Student: The target is the BRCT domain of human PARP4, a protein mono-ADP-ribosyltransferase, and the binder is a nanobody.

Target sequence: MVMGIFANCIFCLKVKYLPQQQKKKLQTDIKENGGKFSFSLNPQCTHIILDNADVLSQYQLNSIQKNHVHIANPDFIWKSIREKRLLDVKNYDP

Starting design: QWQLVESGGGLVQAGGSLRLSCTASGFTFSKLGMGWYRQTAGNEREWVAFIWPGGRTFYADSVKGRFTISRDNAKNTVYLQMNSLKPEDTAVYYCAAQRLSDGRLQNYWGQGTPVTVSS

Structure prediction before any mutation:
């Protein structure tokens, strides 16, 4: 079995400003590379993907802090796929 | 080294108004979410209001319609306009900054400014 680069990743997607076609591409790219996603932030999420910080409410900010969720923009996903490895989130601030 | 400095607290009669200010230094202010919390003795800090750099605001239910958060990016300052004050609003008010950086949520706190609302 070939494991995808996102095999252990569960992405919460909060990408309000992306065009619909890019939102769907992001979802497909995650799934085809072994990842899972949701639109709700829950304790199983490993990452939250934001196209802008303004999409978060205070409740979501508190949850990110409590559950130590990694924060990145959509380029984290696409560049990880291009490089065929899970990149470090530190260079992909929203 | 960063700083968050609150001002504008004091004593006011119920029904009155106060405007709190918080000036930030050592940050790129245009990238900070800014907020206000308050705390009474023996209790945990309570969230009051929050504003993102783009101006989107959020309020606790207990202050909606009475408090207004705003920011002036040219002055690196966030404000809390508190109207129709009640004795229940008596607390130490803290400025807070939140930054999404290096894949993490980073939180920074001011020292607090006391507000007393007398009946």
């Amino acid at each position: 079995m070939v494991m995808g680069i996102f095999a252990n990743c569960i992405f919460c997607l909060k990408v309000k400003y992306l065009p619909q076609q890019q939102k769907k591409k992001l979802q497909t790219d995650i799934k085809e590379n072994g990842g899972k996603f949701s639109f709700s932030l829950n304790p199983q999420c490993t990452h939250i993907i934001l196209d802008n910080a303004d999409v978060l409410s205070q409740y979501q900010l508190n949850s990110i802090q409590k559950n130590h969720v990694h924060i990145a923009n959509p380029d984290f996903i696409w560049k990880s796929i291009r490089e065929k490895r899970l990149l470090d989130v530190k260079n992909y601030d929203p | 080294q960063w700083q968050l400095v609150e001002s504008g607290g004091g004593l006011v009669q119920a029904g009155g108004s106060l405007r709190l200010s918080c000036t930030a230094s050592g940050f790129t202010f245009s990238k900070l979410g800014m907020g206000w919390y308050r705390q009474t003795a023996g209790n945990e800090r309570e969230w009051v209001a929050f504003i993102w750099p783009g101006g989107r605001t959020f309020y606790a239910d207990s202050v909606k319609g009475r408090f207004t958060i705003s920011r002036d990016n040219a002055k690196n300052t966030v404000y809390l306009q508190m109207n129709s004050l009640k004795p229940e609003d008596t607390a130490v008010y803290y400025c807070a900054a939140q930054r999404l950086s290096d894949g993490r949520l980073q939180n920074y706190w001011g020292q607090g400014t006391p507000v007393t609302v007398s009946s």

How does this design sit on the target?

Tutor: The structures and binding effects here are all computed, and it would take experiments to confirm them. Numbering runs sequentially along each chain, without an antibody scheme.

The binder's framework residues Tyr37 and Trp47 meet target Gln58. In CDR2, Phe50, Trp52, Arg56 and Phe58 cover the target's stretch from Ala53 to Leu61. CDR3 reaches target Ala53, Leu61, Gln65, Ile71 and Asp93. Each mutant is compared with its parent, the best design so far.

Student: What does R56K in CDR2 do?

Tutor: It is predicted to impair binding, so the parent stays. Binder Arg56 hydrogen-bonds to the backbone of target Asp54, close to the positive charge of target Lys16. Lysine keeps the charge with fewer hydrogen-bonding options, but the mutant cannot be placed reliably, so the cause is uncertain.

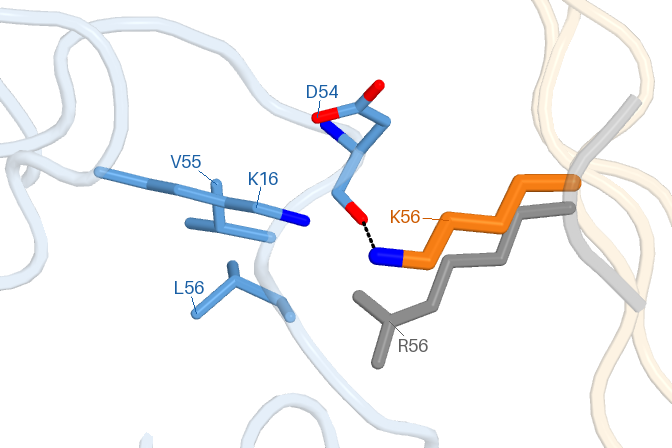
R56K beside target Lys16 and Asp54, with the old side chain gray, the new one orange and target residues blue. The close-ups each come from a single predicted structure, whose polar contacts are dashed; the description keeps to bonds found in a majority of the models.

Student: And L100Y in CDR3?

Tutor: That mutant is far less likely to bind, by the model, and is dropped. Binder Leu100 rests against target Ala53 and Ile71. Tyrosine may be too bulky for this nonpolar spot, though there is no dependable pose to confirm it.

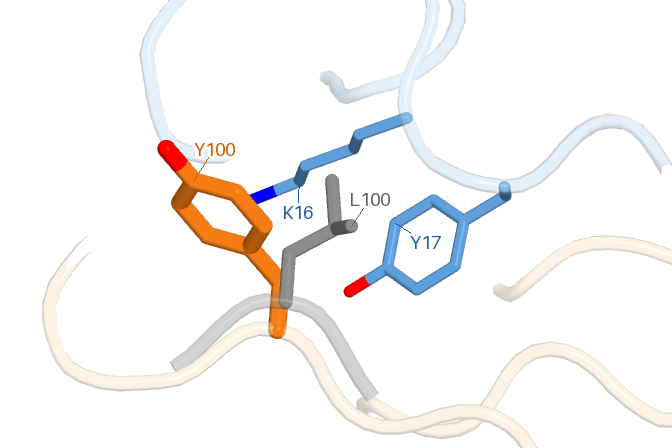
L100Y with target Lys16 and Tyr17, the old binder overlaid on the new pose.

Student: What about G103E?

Tutor: It is far inferior by the score, so glycine stays. Binder Gly103 uses its backbone to hydrogen-bond with target Asp93 and the backbone of Ile71. The mutant's placement is uncertain, but a side chain could hinder this close approach.

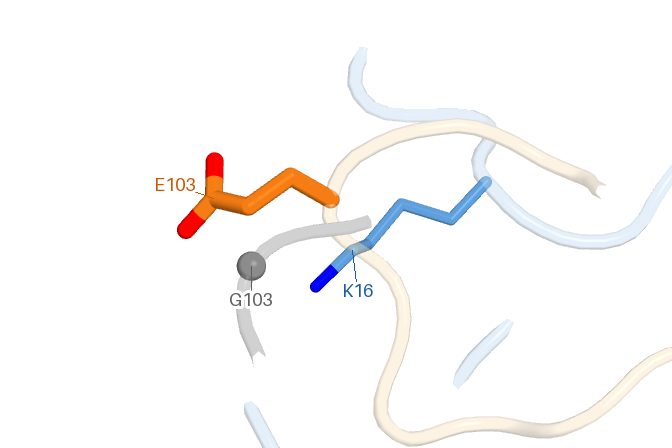
G103E with target Lys16, the old binder overlaid on the new pose.

Student: How does W52N in CDR2 fare?

Tutor: It is predicted to bind far worse and is set aside. Binder Trp52 lies across target Ala53, Asp54, Leu56 and Leu61, and hydrogen-bonds to the Leu56 backbone. Asparagine yields no convincing arrangement, plausibly because it cannot replace that broad ring.

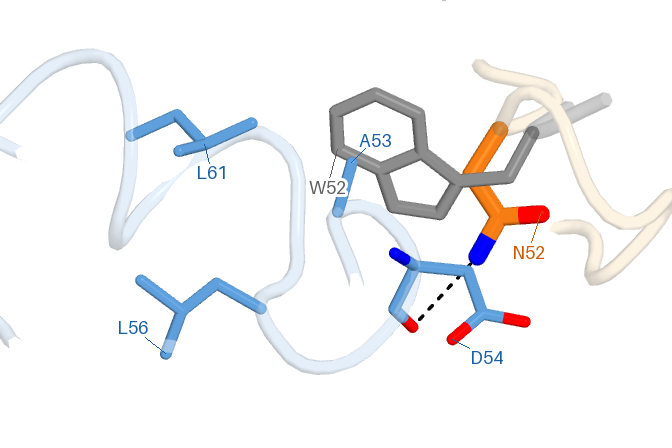
W52N with target Ala53, Asp54, Leu56 and Leu61.

Student: What happens with Q98V in CDR3?

Tutor: The modelled interface improves, and this mutant becomes the parent. Binder Gln98 only grazes target Gln58 and Leu61, and valine makes no lasting contact. Elsewhere, binder Asp102 now meets target Lys90, and binder Leu105 meets target Ile71. The benefit may be indirect, through the shape of the loop.

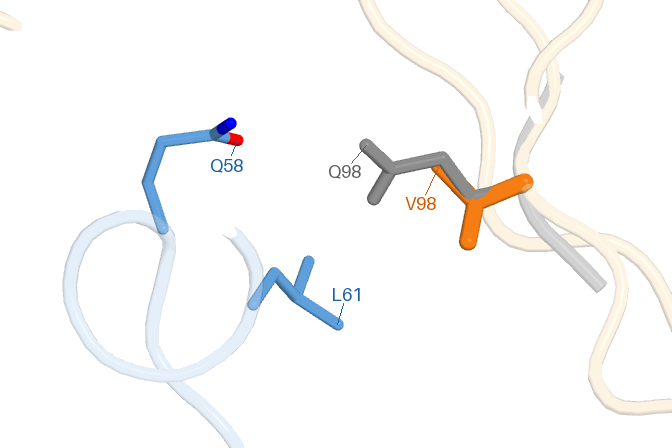
Q98V with target Gln58 and Leu61.

Student: And S101Y, in the same loop?

Tutor: Predicted binding is about unchanged, so serine stays. Either side chain merely brushes target Asp93. Binder Leu100 loses contact with target Ile71 while two like-charge pairings also disappear, and these shifts may offset each other.

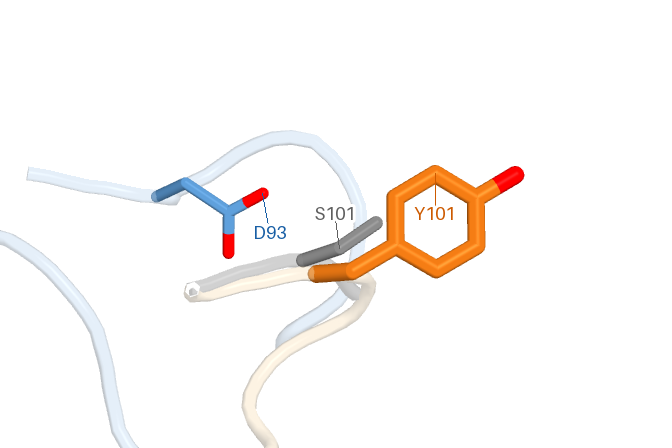
S101Y with target Asp93.

Student: What does L100I+D102G do?

Tutor: It is predicted to bind far better and becomes the parent. Binder Leu100 touches only target Ile71 at this stage, whereas isoleucine also reaches Asp93 and Pro94. Binder Gly102 gives up packing against target Lys90 but keeps the backbone hydrogen bond to Asp93, without putting a negative charge beside it. Binder Trp47 also gains a hydrogen bond to target Gln58. Better packing and less repulsion are both plausible, but neither substitution can be credited alone.

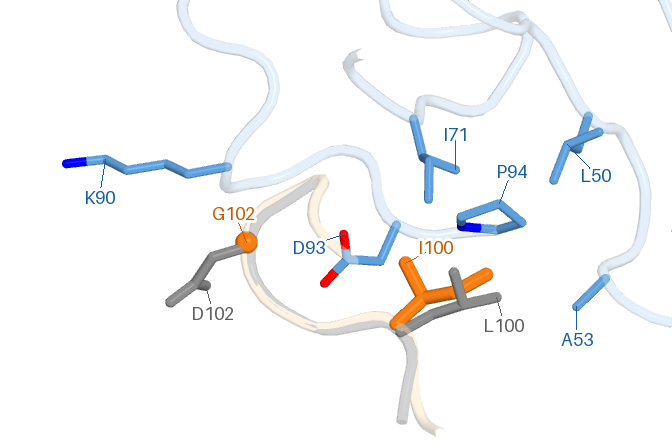
L100I+D102G with target Ile71, Lys90, Asp93 and Pro94.

Student: How about F50L in CDR2?

Tutor: This mutant is superior by the score and is carried forward. Binder Phe50 presses on target Leu61, while leucine only skims the stretch from Leu56 to Leu61. Binder Phe58 gains contact with target Leu56, so perhaps the smaller residue lets its neighbours settle.

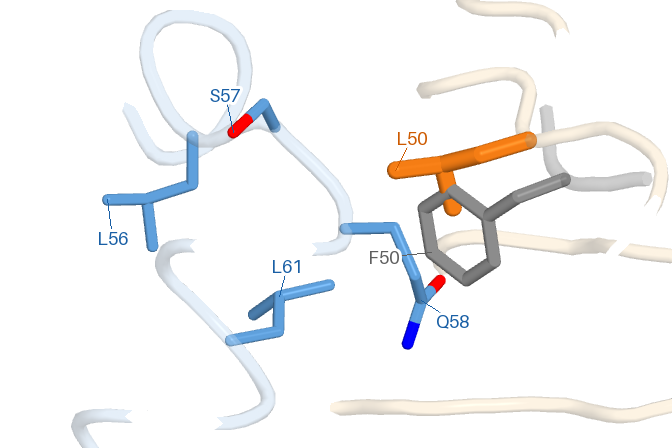
F50L with target Leu56, Ser57, Gln58 and Leu61.

Student: What comes of G102W+L105Q in CDR3?

Tutor: The modelled interface deteriorates sharply, and the parent stays. Binder Trp102 keeps the backbone bond to target Asp93 and adds contact with Lys90. Binder Leu105 lies against target Leu61, Ile64, Gln65 and Ile71; glutamine loses both isoleucines, although its backbone bonds to Gln65. Both framework hydrogen bonds to target Gln58 also vanish. This pair alone cannot tell us which substitution is responsible.

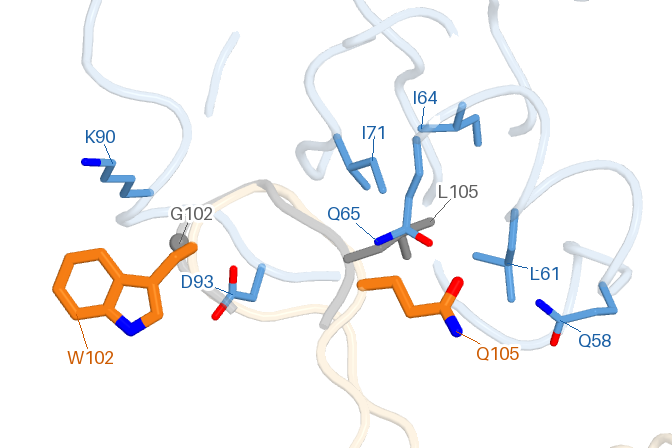
G102W+L105Q with target Leu61, Ile64, Gln65, Ile71, Lys90 and Asp93.

Student: And L105Q alone?

Tutor: It is about level by the score and is not kept. Binder Gln105 touches target Leu61 and Ile64 and hydrogen-bonds to the Leu61 backbone, perhaps making up for lost packing. That points to Trp102 as the problem in the double mutant, at least alongside Gln105.

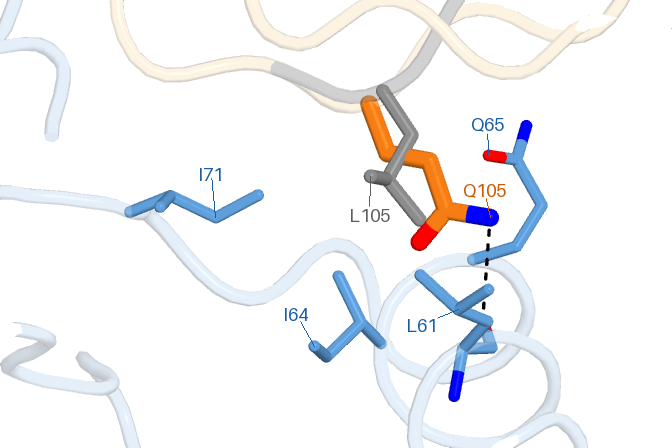
L105Q with target Leu61, Ile64, Gln65 and Ile71.

Student: What about R56Y in CDR2?

Tutor: It is about as likely to bind, by the model, so arginine stays. Both residues lean on target Asp54. Tyrosine trades the bond to that residue's backbone for one to target Lys16 and removes the like-charge pairing, apparently an even exchange.

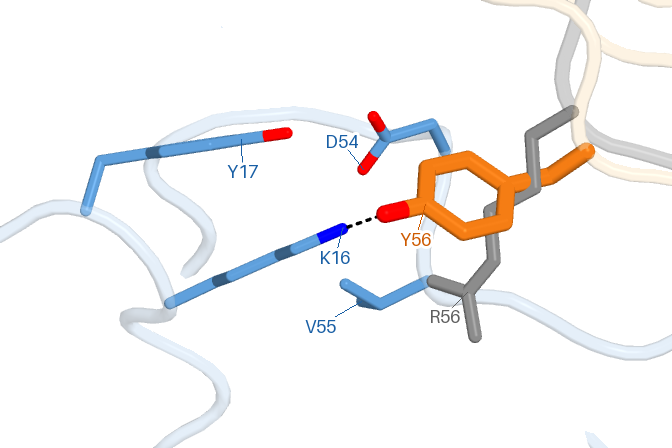
R56Y with target Lys16 and Asp54.

Student: How does R56K+F58Y compare?

Tutor: The modelled interface holds about steady, and neither substitution is adopted. Binder Lys56 lacks arginine's bond to the backbone of target Asp54. Binder Tyr58 supplies one while keeping phenylalanine's contacts with target Leu56 and Ser57, which may compensate.

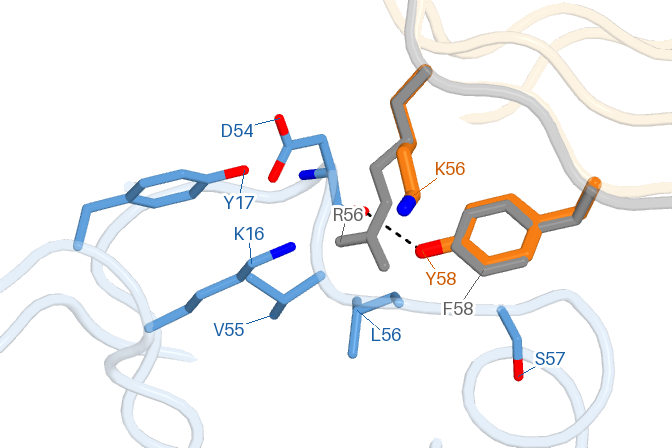
R56K+F58Y with target Lys16, Asp54, Leu56 and Ser57.

Student: And R56K alone, on this parent?

Tutor: It is predicted to bind about equally well, so the parent stays. Like arginine, lysine sits near target Lys16, rests on Asp54 and bonds to its backbone. The same substitution is inferior by the score in the starting design, so its effect seems to depend on the rest of the interface.

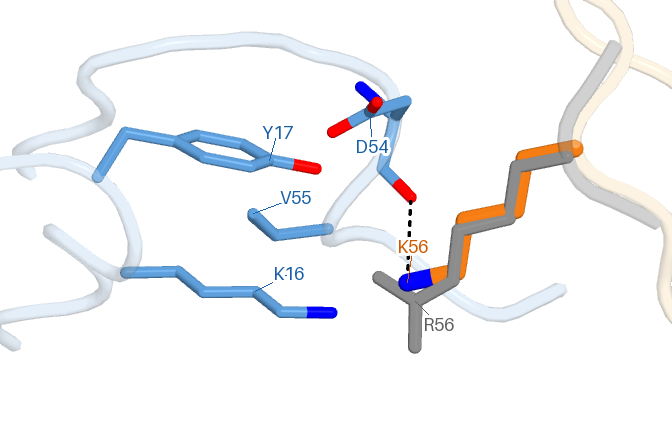
R56K with target Lys16, Tyr17, Asp54 and Val55.

Student: What does W52D+R56K do?

Tutor: It is predicted to impair binding greatly and is dropped. Of tryptophan's contacts, binder Asp52 retains only target Asp54, itself acidic. Binder Lys56 has no stable contact, and the framework bonds to target Gln58 are lost. Since R56K alone is tolerated here, losing the tryptophan is the likely cause.

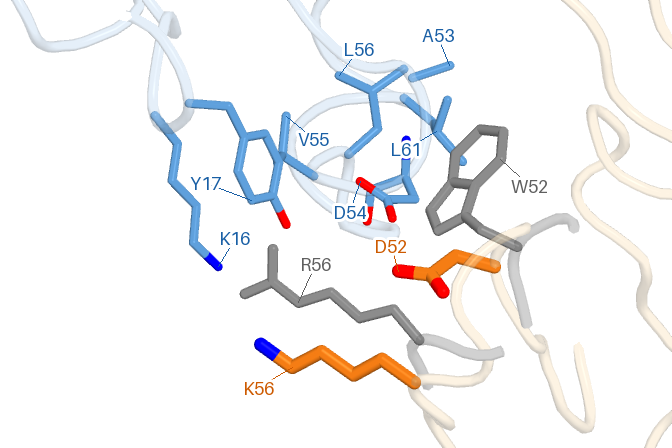
W52D+R56K with target Lys16, Ala53, Asp54, Leu56 and Leu61.

Student: And G103Y in CDR3?

Tutor: By the model, it is far less likely to bind, so glycine stays. The ring reaches target His70, Val89 and Lys90, but glycine's backbone bonds to target Ile71 and Asp93 are gone. Taken with G103E, this suggests that a side chain here disrupts the backbone pairing.

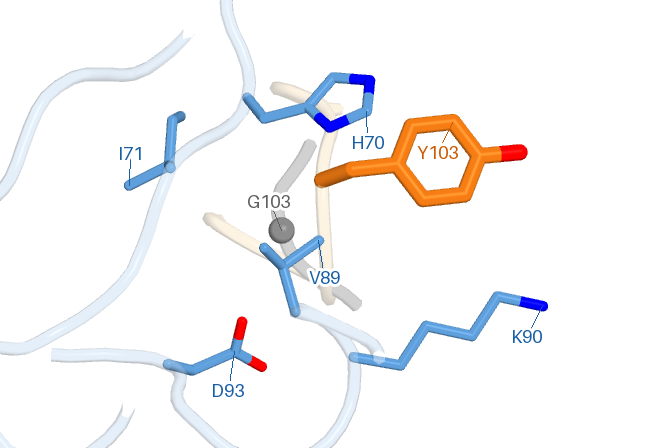
G103Y with target His70, Ile71, Val89, Lys90 and Asp93.

Student: Which design is best overall?

Tutor: The one carrying F50L+Q98V+L100I+D102G. It is predicted to bind far better than the start, and its interface is modelled with confidence.

Final sequence: QWQLVESGGGLVQAGGSLRLSCTASGFTFSKLGMGWYRQTAGNEREWVALIWPGGRTFYADSVKGRFTISRDNAKNTVYLQMNSLKPEDTAVYYCAAVRISGGRLQNYWGQGTPVTVSS

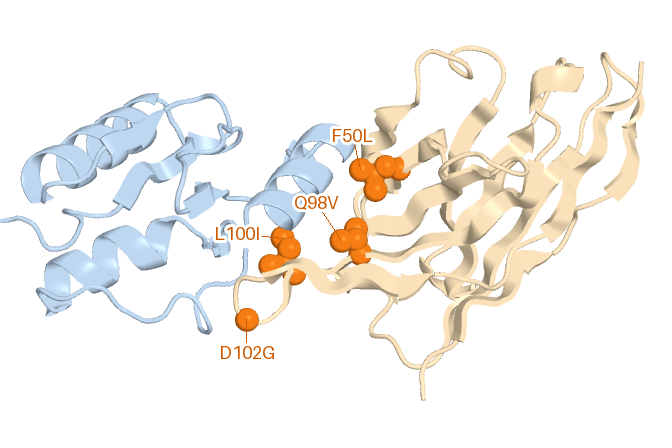
The final complex, with the target pale blue, the binder pale orange and the side chains of F50L+Q98V+L100I+D102G as orange spheres.

Student: So what does this target want from a binder?

Tutor: The predictions favor a broad aromatic residue, Trp52, over target Ala53, Asp54 and Leu61, and Gly103 for backbone bonds to target Ile71 and Asp93. They also favor branched, nonpolar Ile100 together with small, uncharged Gly102 near target Asp93. Modest nonpolar residues at binder positions 50 and 98 seem to help indirectly.

Around these, binder Tyr37 and Trp47 hydrogen-bond to target Gln58, binder Asn107 bonds to target Gln65, and a ring at binder position 58 covers target Leu56 and Ser57. Binder positions 56, 101 and 105 tolerate some variation in the improved designs.

The predictions argue against small polar residues at binder position 52, tyrosine at 100, probably a bulky ring at 102, and giving up the backbone bonds at 103 for side-chain packing.